# Fitting a minibinder to a bacterial bleomycin resistance protein

The starting design is a helical minibinder of 67 residues, modelled with its third helix lying across its target, a bacterial bleomycin resistance protein. Every structure and outcome described here is a computed prediction, with no measurement behind it.

Target sequence: MTKKSSLIPELQVLNFQQSLDFYTRLAGFKILYMRPEGDFAMLEINGAQLMIEGLTNNRRSWVTAPIEKPFGRGMHLQIEVQDVCGLYRNFKAVDYPIFFEMEEKWYRIDDKETGNKQFLVQDPNGYLLRFFEYIGMRPLGL

Starting binder sequence: MSVEEELREYWDAAMSGEISKNDVNAAMYERFAKSPLESILVITLGLAIEKGSEEKFDKAARRLEAQ

Structure prediction before any mutation:
Amino acid sequence: MTKKSSLIPELQVLNFQQSLDFYTRLAGFKILYMRPEGDFAMLEINGAQLMIEGLTNNRRSWVTAPIEKPFGRGMHLQIEVQDVCGLYRNFKAVDYPIFFEMEEKWYRIDDKETGNKQFLVQDPNGYLLRFFEYIGMRPLGL
Amino acid sequence: MSVEEELREYWDAAMSGEISKNDVNAAMYERFAKSPLESILVITLGLAIEKGSEEKFDKAARRLEAQ
Repeated sequence: MTKKSSLIPELQVLNFQQSLDFYTRLAGFKILYMRPEGDFAMLEINGAQLMIEGLTNNRRSWVTAPIEKPFGRGMHLQIEVQDVCGLYRNFKAVDYPIFFEMEEKWYRIDDKETGNKQFLVQDPNGYLLRFFEYIGMRPLGL
Repeated sequence: MSVEEELREYWDAAMSGEISKNDVNAAMYERFAKSPLESILVITLGLAIEKGSEEKFDKAARRLEAQ
């Protein structure tokens, strides 16, 4: 998949290899490319794109303030995946800490609701990830 | 020294503040993350340290020892 997303988060990470391992070995992301100088990867899962970059030796790492774990306070990334139950089982199989257990949640959109199966984990830096699978739309009920 | 005994020393150093949690995490990763499964288990150990959860740390340590 080579189509560029209109929005691509770039996450500053403390330990580049550890973060790369988390996203590729546990969270199911694929590496689209890495830079030759290291400490950067463009990652993809289900069409969602995400960059990770190590904090070392790059003045173009636009950090807005001194950062401290957990990183990314006050935001999370919502990421649609094809088999959220399978992904959840991968995290559980290694007893990886779950921030919020698997749930089915319906959200109001105008006069309807959209449904997700979803769970939340933090990456090694603390960035909050919400993995979900879309399960449909329904009329707003009583 | 067993893997669990060695990991206990990392835990103690982090909890006492003798070594920062980030430095302990980096050291554990370099020392133990030699395979795909081991890398994930060490990430789990690091998260347990961040949360101060000895129970979760010990559980992941036992799993790493079994490797």

On binder helix 3, Ile40, Ile43 and Leu47 cover a largely nonpolar strip that includes the target's Phe22, Leu26, Val94, Tyr96 and Pro97. Polar contacts surround it. From helix 2, Asn25 and Tyr29 hydrogen-bond to target Gln18 and Asp21, while from helix 4, Lys59 and Arg63 form salt bridges with target Asp95.

Each trial starts from the best design so far, and its replacements carry forward only if it scores above that design.

## Helices 2 and 3 along the nonpolar strip

What does Ala26→Phe + Pro36→Asp do? It scores below the starting design. On helix 2, Ala26 only grazes target Asn15, whereas the phenyl ring rests against both Asn15 and Leu14. On helix 3, Asp36 keeps proline's contact with target Arg25 and adds a salt bridge. Both look like gains, so the contacts do not explain the result.

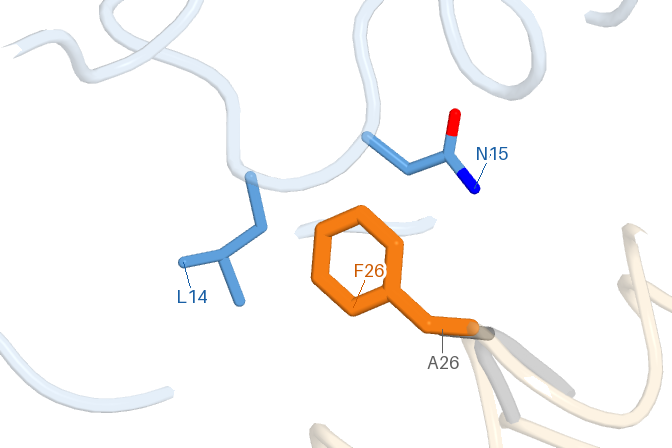
Ala26→Phe beside target Leu14 and Asn15, with the old side chain in gray, the new one in orange and target residues in blue. Here and below, any dashes link polar atoms that lie close in one sampled model; the text counts only contacts that most of the models share.

How does Asn22→Lys + Ile40→Asn fare? The pair scores far below the start, and the binder cannot be placed reliably. Asn22, on helix 2, originally sits near target Leu14 and Lys69, so a lysine could meet charge repulsion. Asn40 would put a polar amide where isoleucine covers target Leu26 and Val94. Either might be responsible.

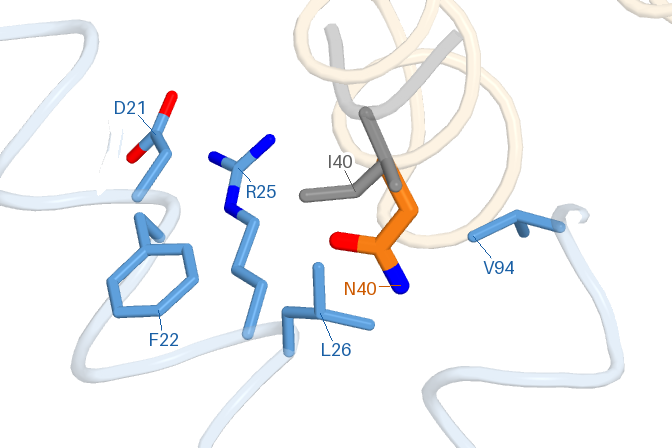
Ile40→Asn with target Phe22, Arg25, Leu26 and Val94.

What about Tyr29→Asn + Ile43→Phe? This lands far below the start, with no dependable binding position. Tyr29 lies against target Gln18 and bonds to Asp21, a reach that asparagine probably cannot match. Ile43 fits among target Gln18, Phe22 and Pro124, where a rigid ring may be too bulky.

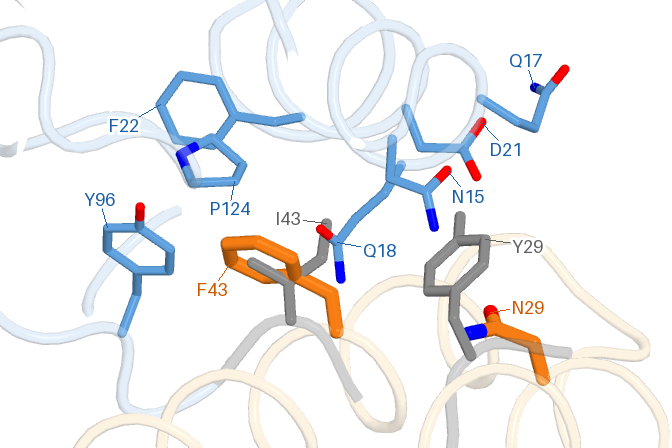
Tyr29→Asn and Ile43→Phe among target Gln18, Asp21, Phe22 and Pro124.

Where does Thr44→Trp + Lys51→His end up? It scores far below the start. Both original helix 3 residues make only glancing contact, Thr44 along target Val94 to Pro97 and Lys51 at Pro97. The variant yields no trustworthy complex to inspect, but tryptophan may need more room than this gap offers.

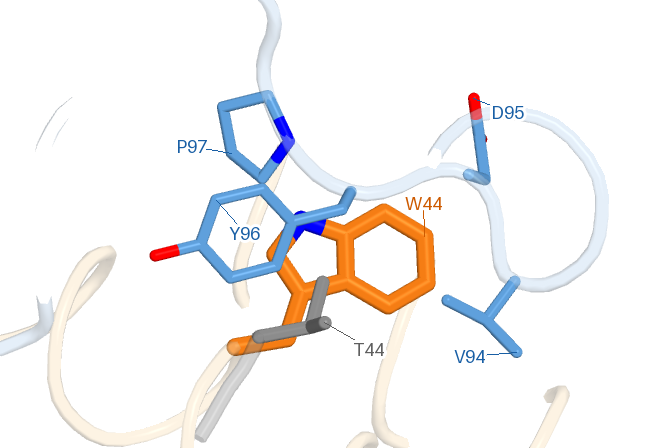
Thr44→Trp beside target Val94, Asp95, Tyr96 and Pro97.

What happens with Ile40→Asn + Lys51→Arg? It scores about level with the start, which stays in place. Asn40 still meets target Leu26 and Val94, and Arg51 extends over target Pro97 and Phe99. Asparagine can therefore be accommodated at position 40. That casts suspicion on Lys22 in the earlier pairing, although arginine could be offsetting a cost here.

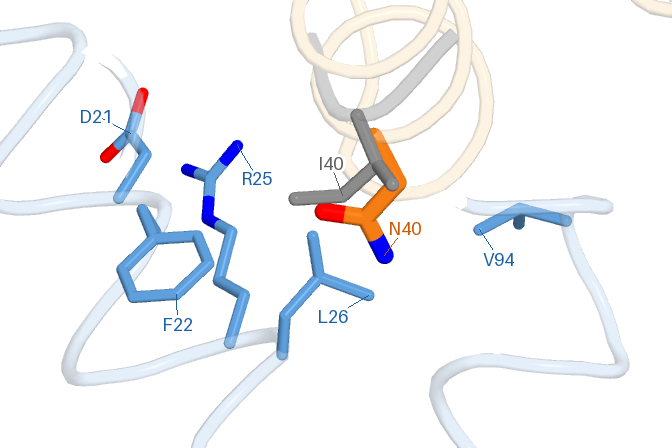
Ile40→Asn with target Leu26, Val94 and their neighbours.

How does Ile40→Leu + Ala60→Ile compare? It scores above the start and becomes the best design so far. Leu40 retains target Leu26 and Val94 and also reaches Arg25. On helix 4, Ile60 leans on target Asp95, where alanine had no lasting contact. Binder Thr44 gains a hydrogen bond to the backbone of target Val94, while Asn25 loses its bond to target Gln18. Fuller packing plausibly helps, though neither replacement can be credited alone.

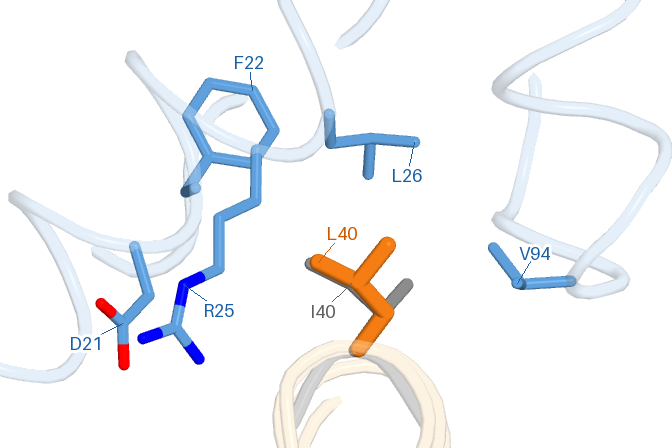
Ile40→Leu among target Arg25, Leu26 and Val94.

## The charged rim at target Asp21, Arg25 and Lys69

What comes of Ser39→Arg + Leu40→Gln? The variant falls far below the best design so far. On helix 3, Ser39 hydrogen-bonds to target Arg25. Arginine instead forms a salt bridge with target Asp21, but brings its positive charge close to Arg25. Gln40 keeps leucine's neighbours while being more polar. Repulsion or crowding may outweigh the new bridge.

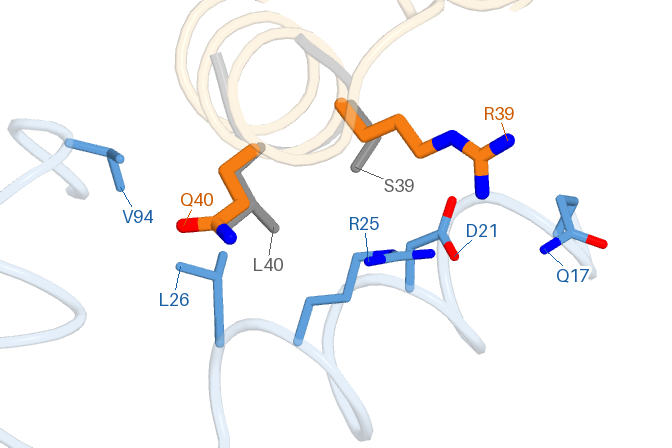
Ser39→Arg and Leu40→Gln with target Asp21, Arg25, Leu26 and Val94.

How does the binder respond to Asn22→Asp + Ile43→Arg + Glu50→Pro? It scores far below the best design so far, and its placement becomes uncertain. Beforehand, Asn22 and Glu50 both engage target Lys69, and Ile43 sits against target Gln18 and Phe22. Burying arginine's charge there could be costly, while proline removes a salt bridge and may distort helix 3.

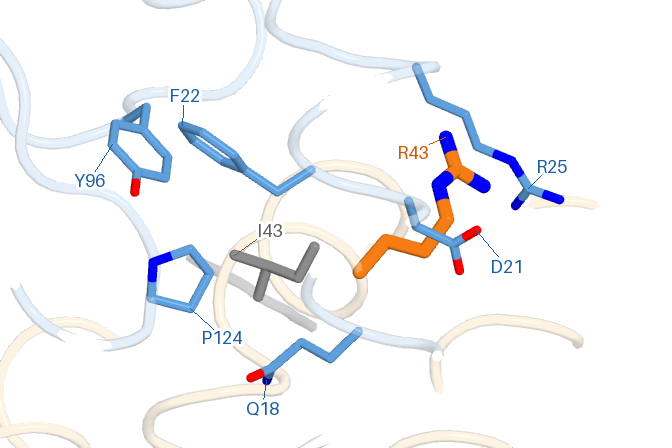
Ile43→Arg, overlaid on the earlier design's pose, near target Gln18, Phe22 and Pro124.

What is the effect of Tyr29→Phe + Glu50→Leu? The result is below the best design so far. Phe29 still touches target Gln17 and Gln18 but lacks the hydroxyl that bonds to Asp21. Leu50 stays against target Lys69 without the salt bridge. Other hydrogen bonds shift too, but the pattern suggests that these sites reward polar pairing as well as shape.

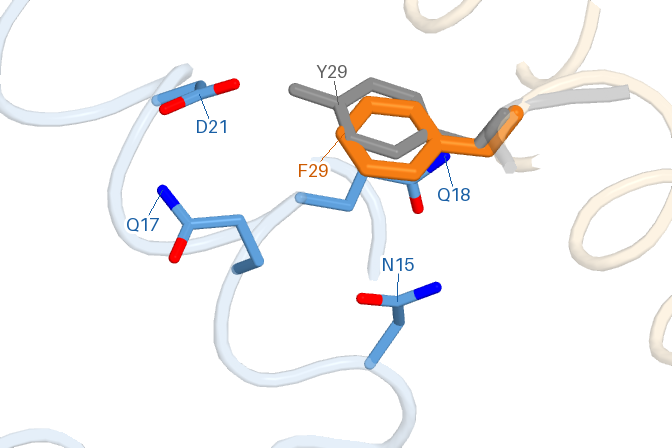
Tyr29→Phe beside target Gln17, Gln18 and Asp21.

## Helices 3 and 4, from target Arg25 to the Pro97 loop

Where does Glu4→Arg + Lys51→Arg + Lys56→Leu land? It scores above the best design so far, and all three replacements carry forward. Lys51 only skims target Gln122, and Lys56, on helix 4, has no steady partner. Their replacements both settle against target Pro97, whose ring suits leucine and the hydrocarbon stretch of arginine. Covering it is a plausible source of the gain. Position 4, on helix 1, makes no regular target contact before or after, though an indirect effect is possible.

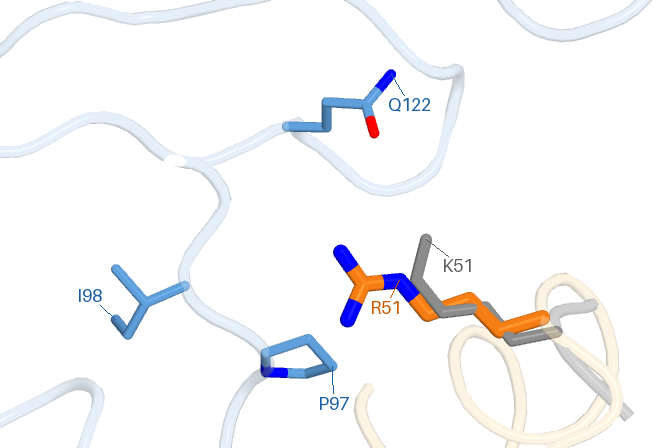
Lys51→Arg near target Pro97, Ile98 and Gln122.

What follows from Ser39→His + Arg51→Ile? The design drops far below the best so far. His39 bonds to target Asp21 and touches Arg25, but gives up serine's hydrogen bond to that arginine. The shorter Ile51 loses hold of target Pro97. Binder Asn22 and Asn25 also lose their hydrogen bonds to the target, suggesting that the disturbance spreads to helix 2.

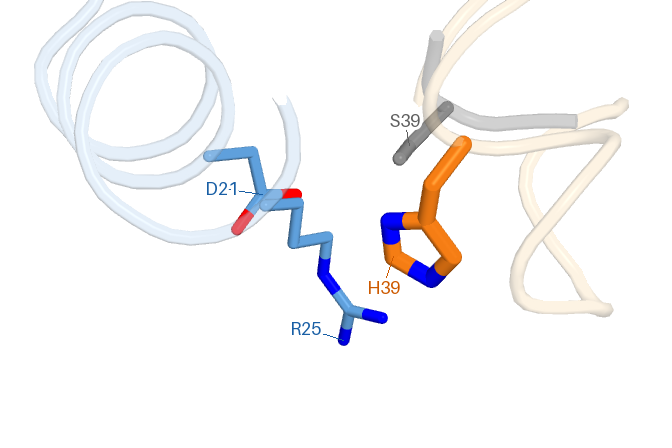
Ser39→His with target Asp21 and Arg25.

How does Leu40→Ile + Thr44→Val turn out? It comes in above the best design so far and takes its place. Position 40 returns to isoleucine, still touching target Arg25, Leu26 and Val94. Valine is about threonine's size, with a methyl in place of the hydroxyl, and trades the hydrogen bond to target Val94's backbone for contact with Tyr96. A compact nonpolar group may suit that aromatic neighbour, though the trial does not separate the two replacements.

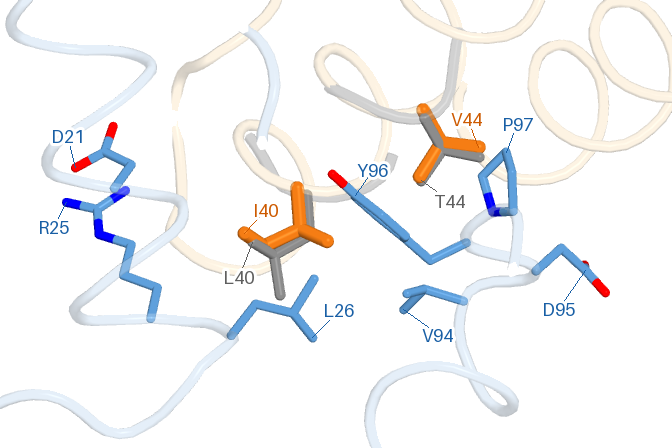
Leu40→Ile and Thr44→Val with target Arg25, Leu26, Val94 and Tyr96.

What does Glu50→Pro + Arg63→Gln bring? It scores below the new best design. Pro50 abandons the salt bridge to target Lys69. On helix 4, Arg63 hydrogen-bonds to the backbone of target Ala93, whereas the shorter glutamine merely brushes Asp95. Binder Ile60 loses its contact too. Weaker attachment around the edge is a reasonable explanation.

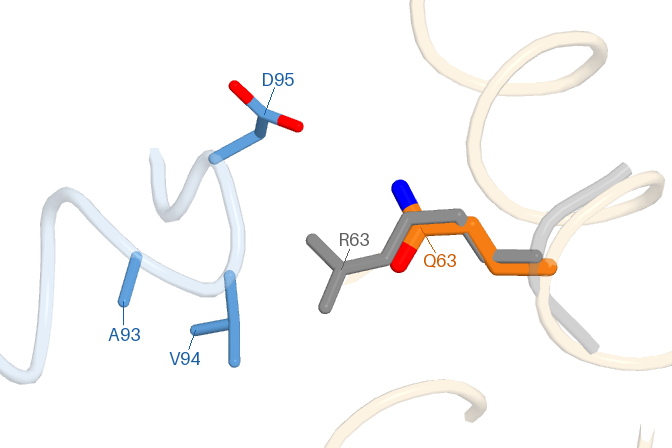
Arg63→Gln beside target Ala93, Val94 and Asp95.

And Pro36→Asp + Arg63→Leu? This pair finishes below the best design so far. Asp36 again adds a salt bridge to target Arg25, but Leu63 cannot replace arginine's bond to target Ala93, and Ile60 slips away from target Asp95. Both trials containing Asp36 lose ground, so its bridge apparently does not outweigh the other changes.

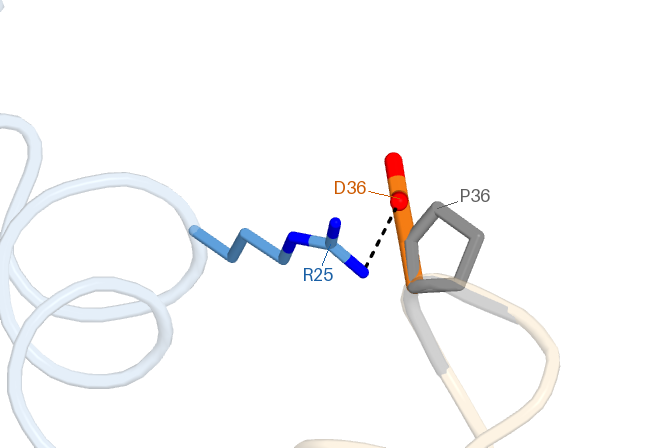
Pro36→Asp next to target Arg25.

## Helix 2 and the length of helix 3

How does Tyr29→Gln + Arg63→Met perform? It sits far below the best design so far. Gln29 stays against target Gln18 and bonds to Asn15, but loses tyrosine's links to Gln17 and Asp21. Methionine's side chain cannot donate a hydrogen bond to target Ala93. Binder Asn22 also parts with target Lys69, so losses on both flanks may be adding up.

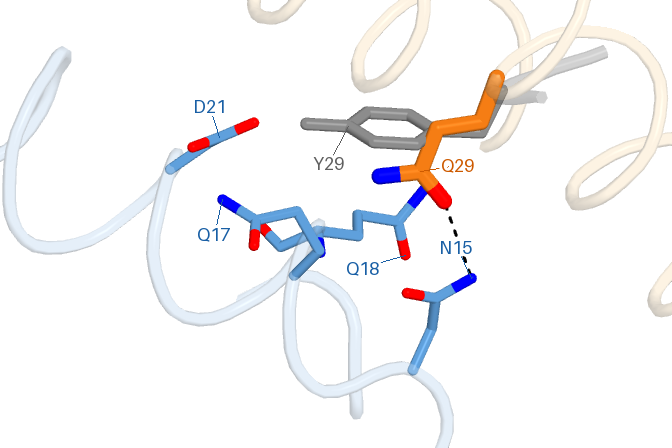
Tyr29→Gln among target Asn15, Gln17, Gln18 and Asp21.

What results from Val44→Trp + Arg51→Leu? The variant scores far below the best design so far, without a credible docking arrangement. It alters the residues resting on target Tyr96 and Pro97. Both trials containing Trp44 end this way, which supports a size limit there, although both also change position 51.

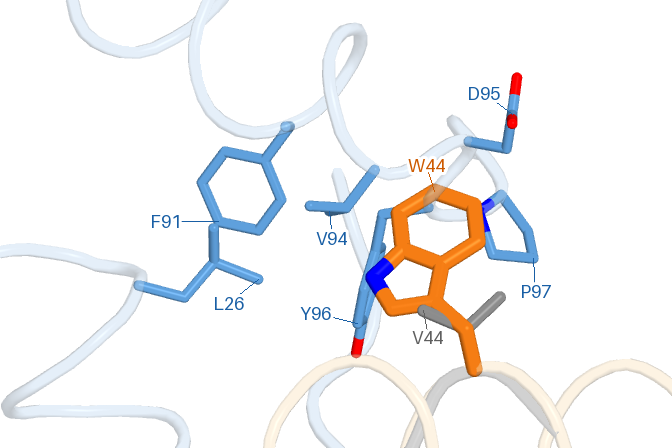
Val44→Trp, overlaid on the earlier design's pose, near target Val94, Tyr96 and Pro97.

Where does Asn22→Ser + Val44→Ala + Ile60→Ala leave the binder? Far below the best design so far. All three side chains shrink. Ala44 still meets target Tyr96 and also touches Pro97, but Ser22 loses target Leu14 and Lys69, and Ala60 loses target Asp95. Binder Asn25 and Tyr29 shed their hydrogen bonds as well, suggesting that helix 2 sits less securely.

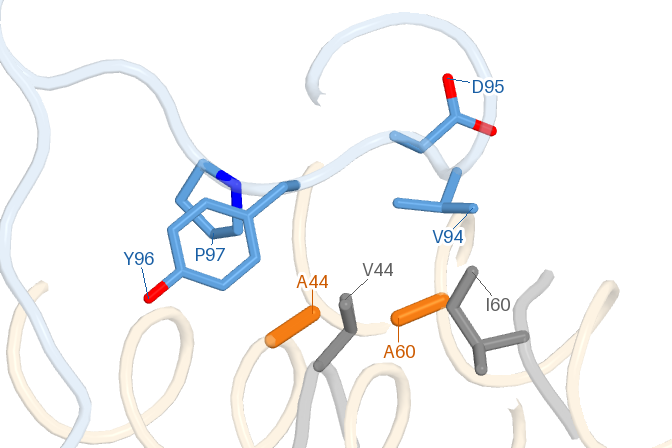
Val44→Ala and Ile60→Ala along target Val94, Asp95, Tyr96 and Pro97.

What about Ser35→Gln + Pro36→Trp? It scores below the best design so far. Position 35, in the loop before helix 3, only grazes target Arg25 in either form, and tryptophan rests on that arginine much as proline does. These local contacts explain little. The cost may lie farther away, where Asn22 and Asn25 lose their bonds to target Lys69 and Gln18.

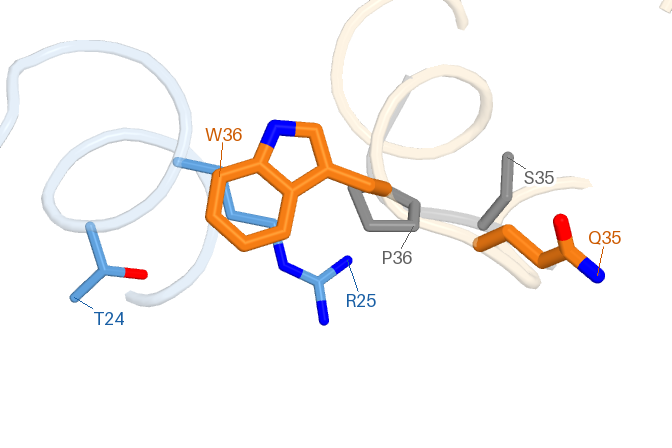
Ser35→Gln and Pro36→Trp near target Thr24 and Arg25.

## The whole interface

The best design overall carries Glu4→Arg + Thr44→Val + Lys51→Arg + Lys56→Leu + Ala60→Ile, with its original isoleucine restored at position 40. It scores far above the start, and its interface is predicted with confidence.

Final binder sequence: MSVREELREYWDAAMSGEISKNDVNAAMYERFAKSPLESILVIVLGLAIERGSEELFDKIARRLEAQ

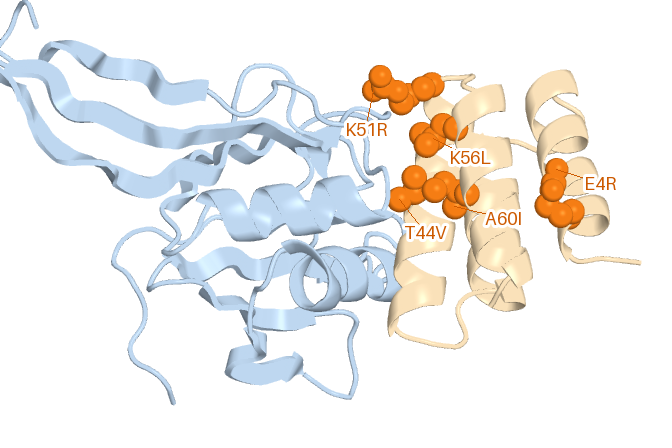
The final complex, with the target in pale blue, the binder in pale orange and side chains that differ from the start as orange spheres.

Because the replacements come in groups, preferences at single positions remain inferences. The predictions favor a centre of moderately sized nonpolar side chains: Ile40 against target Leu26 and Val94, Ile43 against target Gln18 and Phe22, and Val44 and Leu47 against target Tyr96. They also favor side chains long enough to cover the adjoining loop, with Arg51 and Leu56 on target Pro97 and Ile60 on target Asp95.

Around that centre, the favored design matches polar groups. Asn22 and Glu50 pair with target Lys69, Asn25 with target Gln18, Tyr29 with target Asp21, and a small Ser39 with target Arg25, which binder Pro36 also touches. On helix 4, Lys59 meets the charge of target Asp95, and Arg63 reaches the backbone of target Ala93.

The predictions disfavor variants with bulky residues at binder positions 39, 43 or 44, proline at 50, or the loss of the polar links at 22, 29 and 63. An added salt bridge is no guarantee of stronger predicted binding. This target appears to prefer a closely fitted nonpolar centre with the surrounding polar contacts kept intact.